# Mutations in an antibody Fv modelled against an Oscillibacter head-tail connector protein

The starting design was an antibody Fv, modelled with its heavy-chain loops against a largely helical face of the target, a head-tail connector protein from Oscillibacter, and its light chain beside a neighbouring loop.

Target sequence: MAELTEERRKTLLAYCRIDEEDPDVSLVPGWYAASVAYMTGAGVSIPQDGTDRRALYDLCINYMVLDKYERRNMTITGPIVAENPAFRQTLNQLKLTEPVPELGTGSGG

Starting design: VH: EVQLVESGGGLVQPGGSLRLSCAASGFNVLSVWMHWVRKAPGKGLEWVARIIPFARRTRYADSVKGRFTISADTSKNTAYLQMNSLRAEDTAVYYCSRDSENYYAPLLYWGQGTLVTVSS VL: DIQMTQSPSSLSASVGDRVTITCRASQDISSLLAWYQEKPGKAPKLLIYSASTLQSGVPSRFSGSRSGTDFTLTISSLQPEDFATYYCQQNTPYSDTFGQGTKVEIK

Backbone model:
């Protein structure tokens, strides 16, 4: 699991326009972890810091956390993340371009 | 270099419509908060609307809710303000602006503005 | 919307004076407040964000502070280039309202 560093948490809060004094700020680490888990389940591993790929990955995380924040007090069933064309296109790009792991010594190289 | 260029201003009659464009260069509009801010003659700055294009999340000033729509076309790297049911009090110079890359510094970059005049 | 009450609406000062402009929020906005300088014929310029953080390239004579819902912009020693109109702006998750502005005139 990617750890939510303090620097990442601060930029995540700024993106979402969540104030540090917001009573729900304590929920953000859980939403972050759930969002990372979603990306892993979709076949996207955590890209290296400082790459364009990481910027797109982080944007997907930002969106998912913002969506959870905006829905935090609503009785709306199911996430609508899949209904965002920009998110879907970006996620699909990440999935289709996921780096191929290097083969181990015994598998044929 | 970050640049924002507004266009689409002009003279329009009350009740009319106009669409402003903000062409961006030097960055991708997808991942930043984009804003419209206006300055009417003899008045101060008034924030009008914002969008974060990736999330398609928008906010509007009460004075324009239901009449104006902010949007973005990421393929053209351009934000828009669709203005409907225009009133004389909407006469202003309209600025496009964006926040800093880390989102902490609001309205860091500004265009030069485009004039909208609503008059019969 | 959160109202931002800015005072004074205008002031006159001499080069070298200490100038203080205040802004009061109608409700708690934490430190989510920015200050801008507007000169005739030019787009506004960001001076201070997060109540007290000086934007890069802004002279150190500018400073900002917060006490509860009261916010202050201070120019420690006014320079000829500082005559302008100054605005506060709240940038909470709810809205991005400006104060009505303070025109600073050099005597």
């Amino acid at each position: 699991m990617a750890e939510l560093t303090e620097e990442r948490r601060k930029t995540l809060l700024a993106y979402c326009r969540i104030d540090e004094e917001d009573p729900d700020v304590s929920l953000v680490p859980g939403w972050y972890a759930a969002s990372v888990a979603y990306m892993t389940g979709a076949g996207v591993s955590i890209p290296q810091d400082g790459t364009d790929r990481r910027a797109l990955y982080d944007l997907c995380i930002n969106y998912m956390v913002l969506d959870k924040y905006e829905r935090r007090n609503m009785t709306i069933t199911g996430p609508i993340v899949a209904e965002n064309p920009a998110f879907r296109q970006t996620l699909n790009q990440l999935k289709l371009t996921e780096p191929v792991p290097e083969l181990g010594t015994g598998s044929g190289g | 270099e970050v640049q924002l260029v507004e266009s689409g201003g002009g003279l329009v009659q009350p009740g009319g419509s106009l669409r402003l464009s903000c062409a961006a260069s030097g960055f991708n509009v997808l991942s930043v908060w984009m804003h419209w801010v206006r300055k009417a003659p003899g008045k101060g700055l008034e924030w009008v609307a914002r969008i974060i294009p990736f999330a398609r999340r928008t906010r509007y000033a009460d004075s324009v809710k239901g009449r104006f729509t902010i949007s973005a076309d990421t393929s053209k790297n351009t934000a828009y303000l669709q203005m409907n049911s225009l009133r004389a009090e909407d006469t202003a110079v309209y600025y496009c602006s964006r926040d800093s890359e880390n989102y902490y510094a609001p309205l860091l970059y500004w265009g030069q503005g485009t004039l909208v005049t609503v008059s019969s | 919307d959160i109202q931002m009450t800015q005072s004074p609406s205008s002031l006159s000062a001499s080069v070298g004076d200490r100038v203080t402009i205040t802004c009061r929020a109608s409700q708690d906005i934490s430190s989510l407040l920015a200050w801008y300088q507007e000169k005739p014929g030019k787009a506004p310029k960001l001076l201070i964000y997060s109540a007290s953080t000086l934007q890069s390239g802004v002279p150190s004579r500018f400073s900002g502070s917060r006490s509860g819902t009261d916010f202050t912009l201070t120019i420690s020693s006014l320079q000829p280039e500082d005559f302008a109109t100054y605005y506060c702006q709240q940038n909470t998750p709810y809205s991005d309202t400006f104060g009505q502005g303070t025109k600073v005139e050099i005597k």

Residues are numbered sequentially along each chain, without an antibody numbering scheme. Nothing was measured in a laboratory: all structures and outcomes were computed.

CDR-H1 rested on target L59, CDR-H2 spanned the surface around target Y63, and CDR-H3 lay against target K10, A14 and Y15. Both chains converged on target R17. Each mutant was compared with the reference, the best design up to that point.

## Heavy-chain Y103->D / light-chain D28->T

Heavy-chain Y103, in CDR-H3, lay against target A14 and Y15, while light-chain D28, in CDR-L1, sat near the like-charged target E21. The double mutant was predicted to bind less avidly than the reference. It gave no reliable pose. Losing the ring may have outweighed any relief of repulsion, but the mutations were not separated.

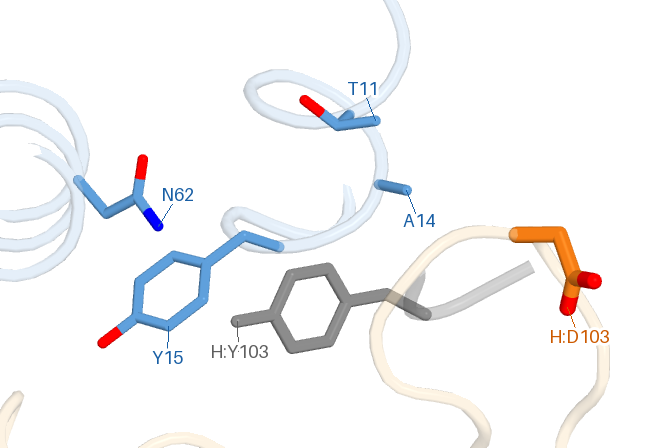
Heavy-chain Y103->D overlaid on the reference pose near target A14 and Y15, with the old side chain gray, the new one orange and target residues blue. Throughout, dashed lines are the polar contacts of just the one model drawn; only those that persist from model to model count as bonds in the text.

## Heavy-chain R57->P / Y103->S

R57, in CDR-H2, formed salt bridges with target D67 and E70, and Y103 covered target A14 and Y15. This mutant probably bound less strongly, according to the model. Its placement was uncertain. Both a charged anchor and an aromatic contact were removed, and either could have been responsible.

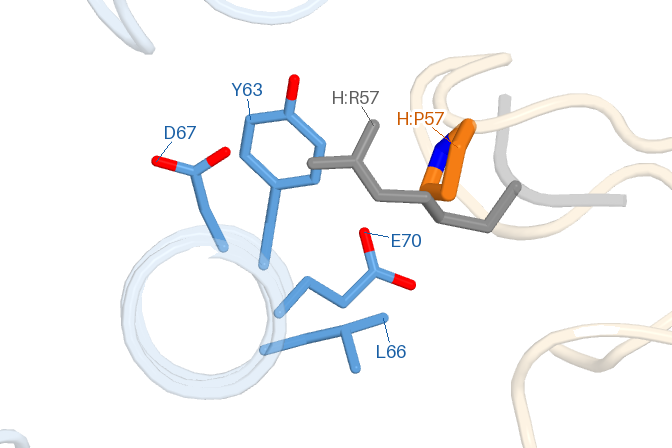
Heavy-chain R57->P beside target D67 and E70.

## Heavy-chain Y103->V

Here only the tyrosine against target A14 and Y15 was replaced. Per the model, Y103->V severely impaired recognition of the target. No dependable pose emerged. Valine is hydrophobic but short, suggesting that this site required more reach than it could supply.

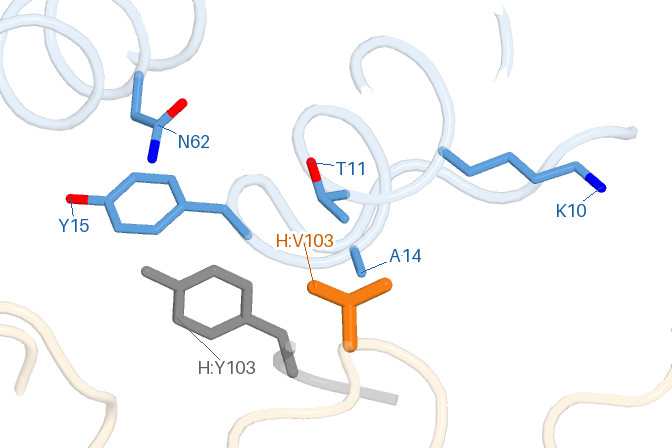
Heavy-chain Y103->V overlaid on the reference pose near target A14 and Y15.

## Heavy-chain F54->H

F54, in CDR-H2, occupied a pocket lined by target L59, C60, Y63, A86, F87 and T90, and made a backbone hydrogen bond to target N84. The histidine mutant was expected to bind far less avidly than the reference. It could not be placed with confidence. A smaller, polar ring probably suited this mostly nonpolar pocket poorly.

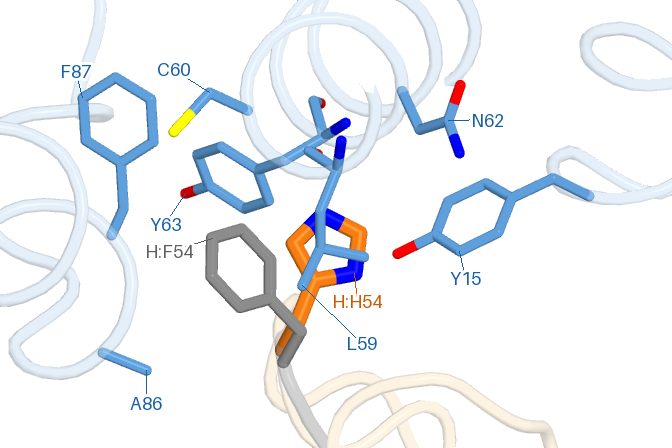
Heavy-chain F54->H overlaid on the reference pose among target L59, C60, Y63 and F87.

## Heavy-chain F54->T

The same pocket-filling phenylalanine was exchanged for threonine. Predicted binding was much weaker. Again the pose was unresolved; a short, polar side chain would presumably have left most of the pocket empty.

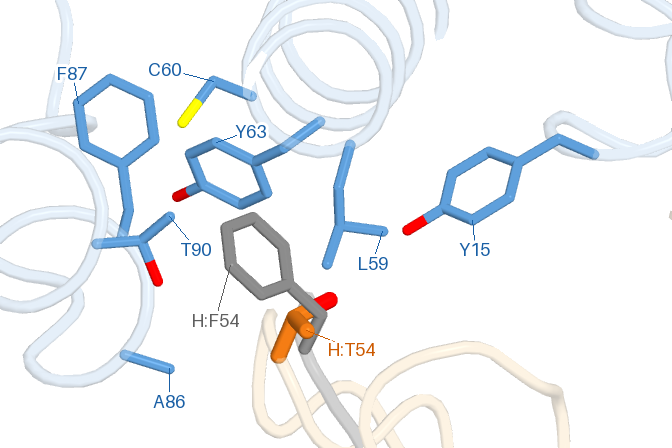
Heavy-chain F54->T overlaid on the reference pose among target L59, Y63, F87 and T90.

## Heavy-chain S31->F

S31, in CDR-H1, touched only target L59. Per the model, S31->F probably enhanced recognition, and the mutant became the reference. The phenylalanine extended across target A55, L56 and L59, plausibly burying nonpolar helix surface beyond the reach of serine. Among smaller shifts elsewhere, heavy-chain W33 gained packing against target Y15.

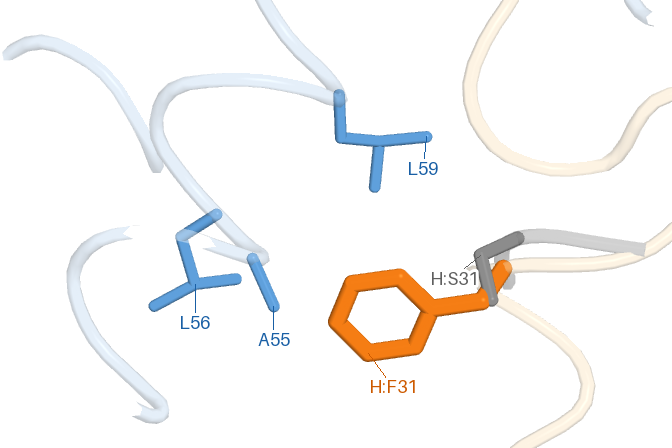
Heavy-chain S31->F beside target A55, L56 and L59.

## Heavy-chain Y104->L / light-chain L32->M

In the reference, heavy-chain Y104 of CDR-H3 contacted target K10, T11 and A14, and light-chain L32 of CDR-L1 contacted target D19. The mutant was predicted to bind more avidly, and both mutations were carried forward. The leucine kept only target A14, whereas the methionine reached target R17 as well as D19. Its flexible side chain may have fitted the loop better, although neither mutation could be credited alone.

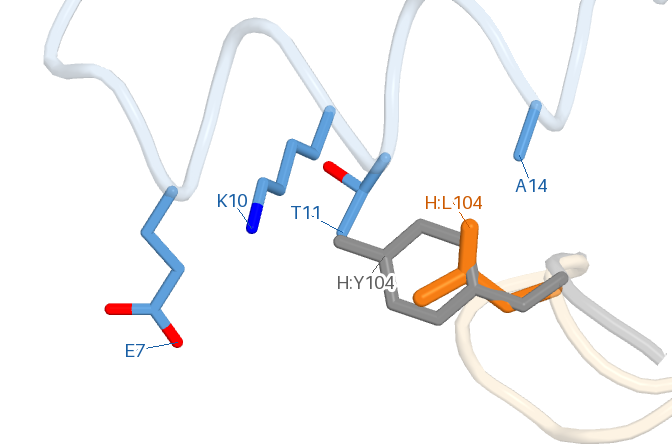
Heavy-chain Y104->L beside target K10, T11 and A14.

## Heavy-chain Y103->F

This mutation removed just the hydroxyl from the ring lying on target A14 and Y15. The mutant probably bound less strongly, by the model's estimate. Phenylalanine retained both contacts, though light-chain S30 no longer packed against target D19. The hydroxyl thus appeared to matter, but no hydrogen bond was identified to explain why.

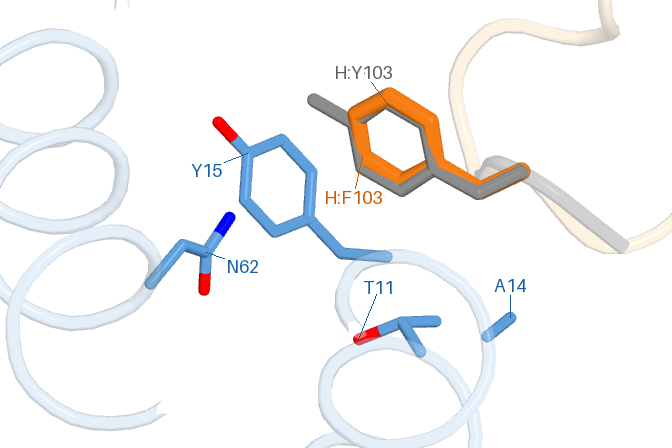
Heavy-chain Y103->F near target A14, Y15 and N62.

## Heavy-chain F54->Y / light-chain N91->L

Heavy-chain F54 filled the nonpolar pocket, and light-chain N91, in CDR-L3, made a backbone hydrogen bond to target R17. Together the mutations were predicted to impair recognition greatly. The tyrosine hydrogen-bonded to target T90 but lost target C60. The leucine only grazed target R17, and neighbouring light-chain T92 also lost its backbone bond to that arginine. Disturbance at both sites probably outweighed a new salt bridge between heavy-chain R59 and target E70.

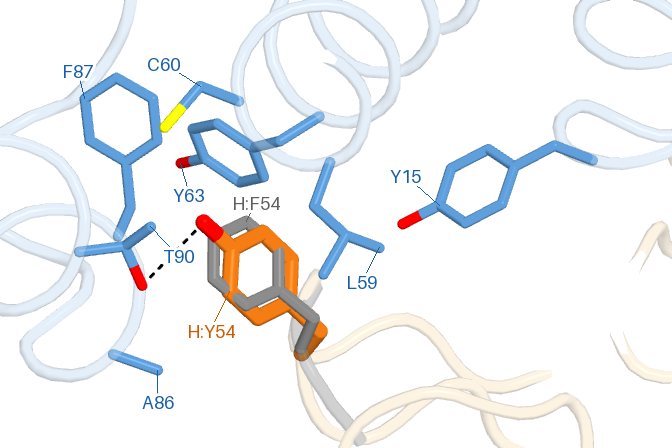
Heavy-chain F54->Y among target C60, Y63, F87 and T90.

## Heavy-chain D99->E

D99, in CDR-H3, formed a salt bridge with target R17. The glutamate mutant was expected to bind far less avidly than the reference. The bridge survived, but heavy-chain W33 lost its packing on target Y15 and R17, while heavy-chain R50 pressed against the like-charged R17. The extra methylene may have shifted the arginine within a closely fitted site.

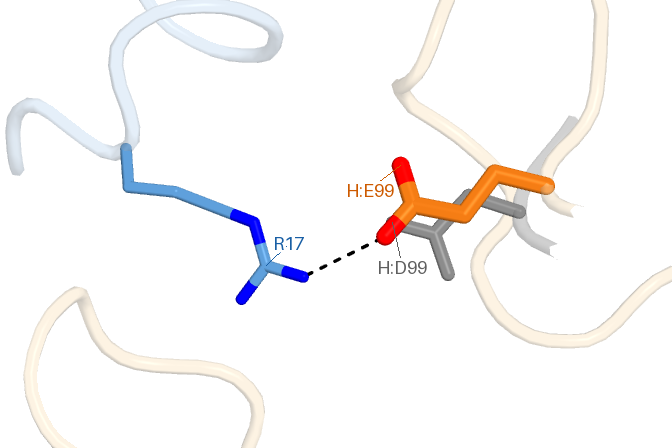
Heavy-chain D99->E beside target R17.

## Heavy-chain F31->M

F31 covered target A55, L56 and L59. The methionine mutant was predicted to bind about as strongly, and the reference was retained. Methionine kept target A55 and L59 but not L56, suggesting that nonpolar bulk mattered more here than aromaticity.

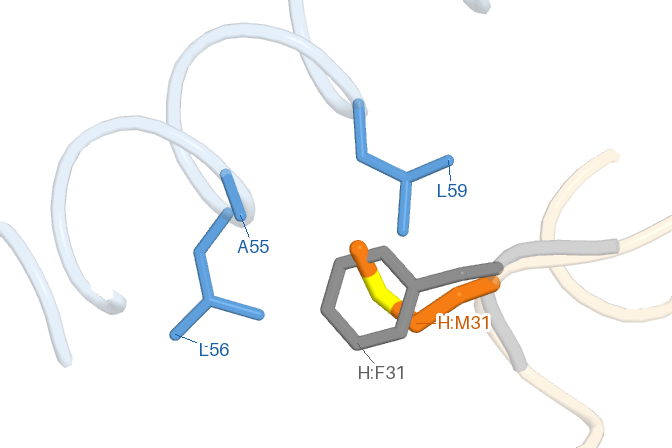
Heavy-chain F31->M beside target A55, L56 and L59.

## Heavy-chain Y103->F / light-chain M32->Y

Heavy-chain Y103 rested on target A14 and Y15, and light-chain M32 on target R17 and D19. Per the model, the pair probably impaired recognition. The phenylalanine kept its contacts; the new tyrosine hydrogen-bonded to the backbone of target I18 and E20 but lost R17. Heavy-chain L30, F31 and W33 each lost some packing. Because Y103->F had been unfavourable alone, the effect of M32->Y remained unclear.

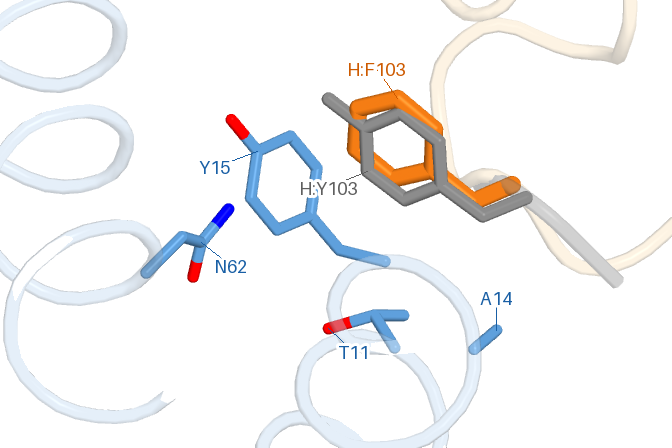
Heavy-chain Y103->F, from the double mutant, near target A14 and Y15.

## Heavy-chain R57->H

R57 paired with target D67 and E70 and also lay against the latter. The histidine mutant was predicted to bind less avidly than the reference. It still touched and hydrogen-bonded to target E70, but neither salt bridge remained. A shorter, largely neutral side chain was probably a poor match for the acidic patch.

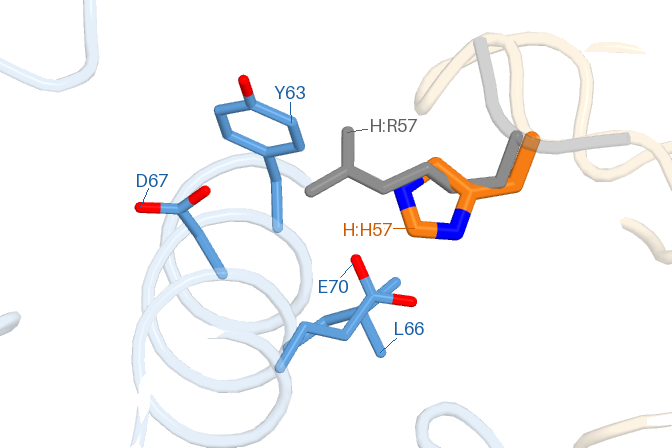
Heavy-chain R57->H beside target D67 and E70.

## Heavy-chain R57->S

The arginine bridging target D67 and E70 was next changed to serine. Computed binding was weaker. Serine scarcely reached target E70, suggesting that polarity without length or charge was insufficient.

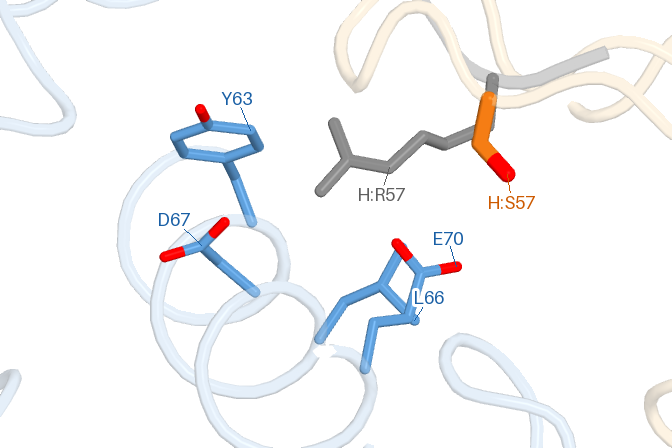
Heavy-chain R57->S beside target D67 and E70.

## Heavy-chain L30->T

L30, in CDR-H1, leaned on target L59. Per the model, L30->T probably impaired recognition. Threonine made no lasting contact, and heavy-chain F31 and W33 lost target A55 and Y15, respectively. The leucine may therefore have helped seat the whole loop.

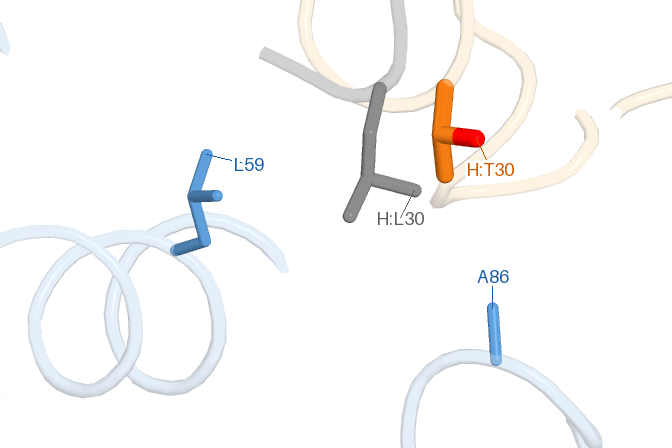
Heavy-chain L30->T near target L59 and A86.

## Light-chain P93->R

P93, in CDR-L3, lay against target R17. The arginine mutant was expected to bind more avidly and became the reference. It retained target R17 and also reached target Y69. No salt bridge appeared, so the benefit may have come from the long side chain's added packing.

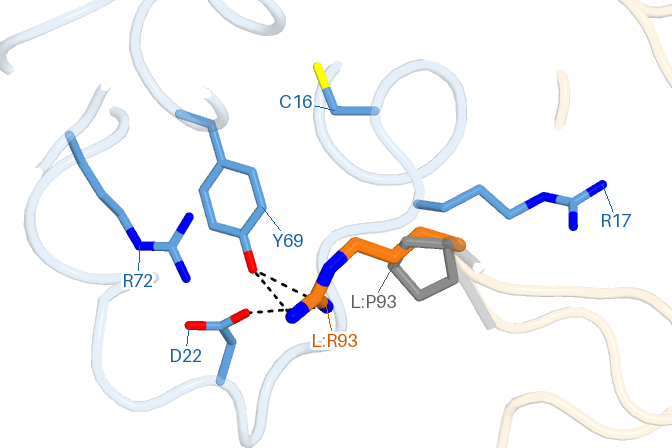
Light-chain P93->R near target R17 and Y69.

## Heavy-chain F54->Y

The phenylalanine in the pocket around target C60 and F87 was changed to tyrosine, this time alone. Predicted binding was weaker. The hydrogen bond to target T90 again came with loss of target C60, and heavy-chain R56 lost target P85. The pocket apparently accommodated a hydroxyl poorly. The earlier, larger decline suggested a further cost from light-chain N91->L, although the references differed.

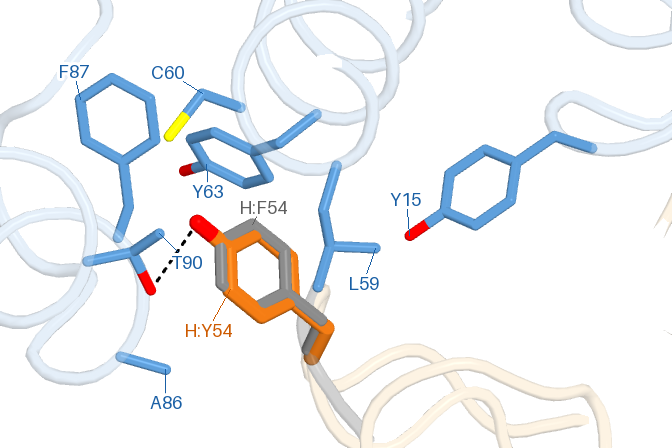
Heavy-chain F54->Y, as a single mutation, among target C60, F87 and T90.

## Heavy-chain R57->V

Valine replaced the arginine paired with target D67 and E70. Per the model, this probably impaired recognition. Valine only brushed target L66, and heavy-chain W33 lost its packing on target Y15 and R17. As with the other replacements here, losing a long, cationic side chain was the likely cause.

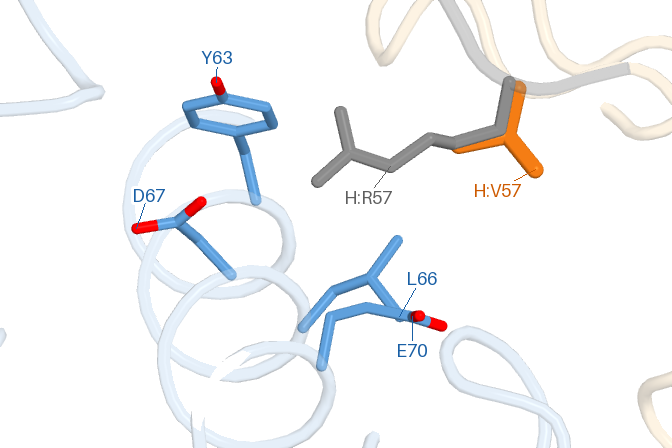
Heavy-chain R57->V near target L66, D67 and E70.

## Final design

The best design carried heavy-chain S31->F / Y104->L and light-chain L32->M / P93->R. It was predicted to bind far better than the starting design, with a confidently modelled interface.

Final sequence: VH: EVQLVESGGGLVQPGGSLRLSCAASGFNVLFVWMHWVRKAPGKGLEWVARIIPFARRTRYADSVKGRFTISADTSKNTAYLQMNSLRAEDTAVYYCSRDSENYLAPLLYWGQGTLVTVSS VL: DIQMTQSPSSLSASVGDRVTITCRASQDISSMLAWYQEKPGKAPKLLIYSASTLQSGVPSRFSGSRSGTDFTLTISSLQPEDFATYYCQQNTRYSDTFGQGTKVEIK

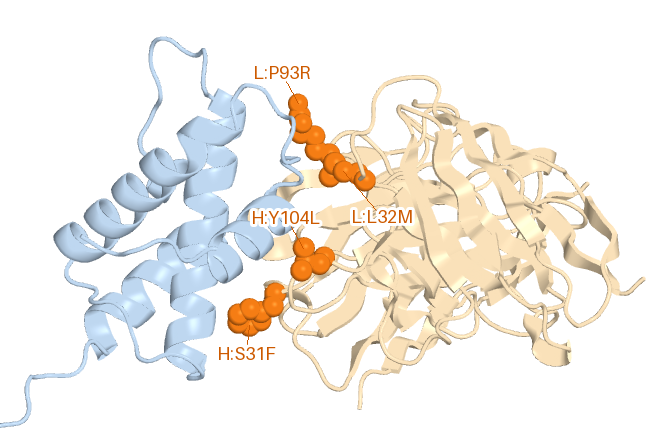
The final complex, with the target pale blue, the binder pale orange and side chains that differ from the start as orange spheres.

## What the predictions favoured

On the target's nonpolar surface, the predictions favoured phenylalanine at heavy-chain 54 in the pocket, leucine at heavy-chain 30 against target L59, and a bulky hydrophobic residue, phenylalanine or methionine, at heavy-chain 31. Target A14 and Y15 were best matched by tyrosine at heavy-chain 103, and target D67 and E70 by arginine at heavy-chain 57.

Target R17 was held by aspartates at heavy-chain 99 and light-chain 96, heavy-chain W33, and the backbone of light-chain N91 and T92. Nearby, arginine at light-chain 93 extended the interface to target Y69. Leucine at heavy-chain 104 and methionine at light-chain 32 were supported only as a pair.

The predictions argued against polar groups in the pocket, short or uncharged residues facing the acidic patch, and even conservative changes at heavy-chain 99 or 103. New hydrogen bonds did not by themselves make a better design when existing packing or salt bridges were lost.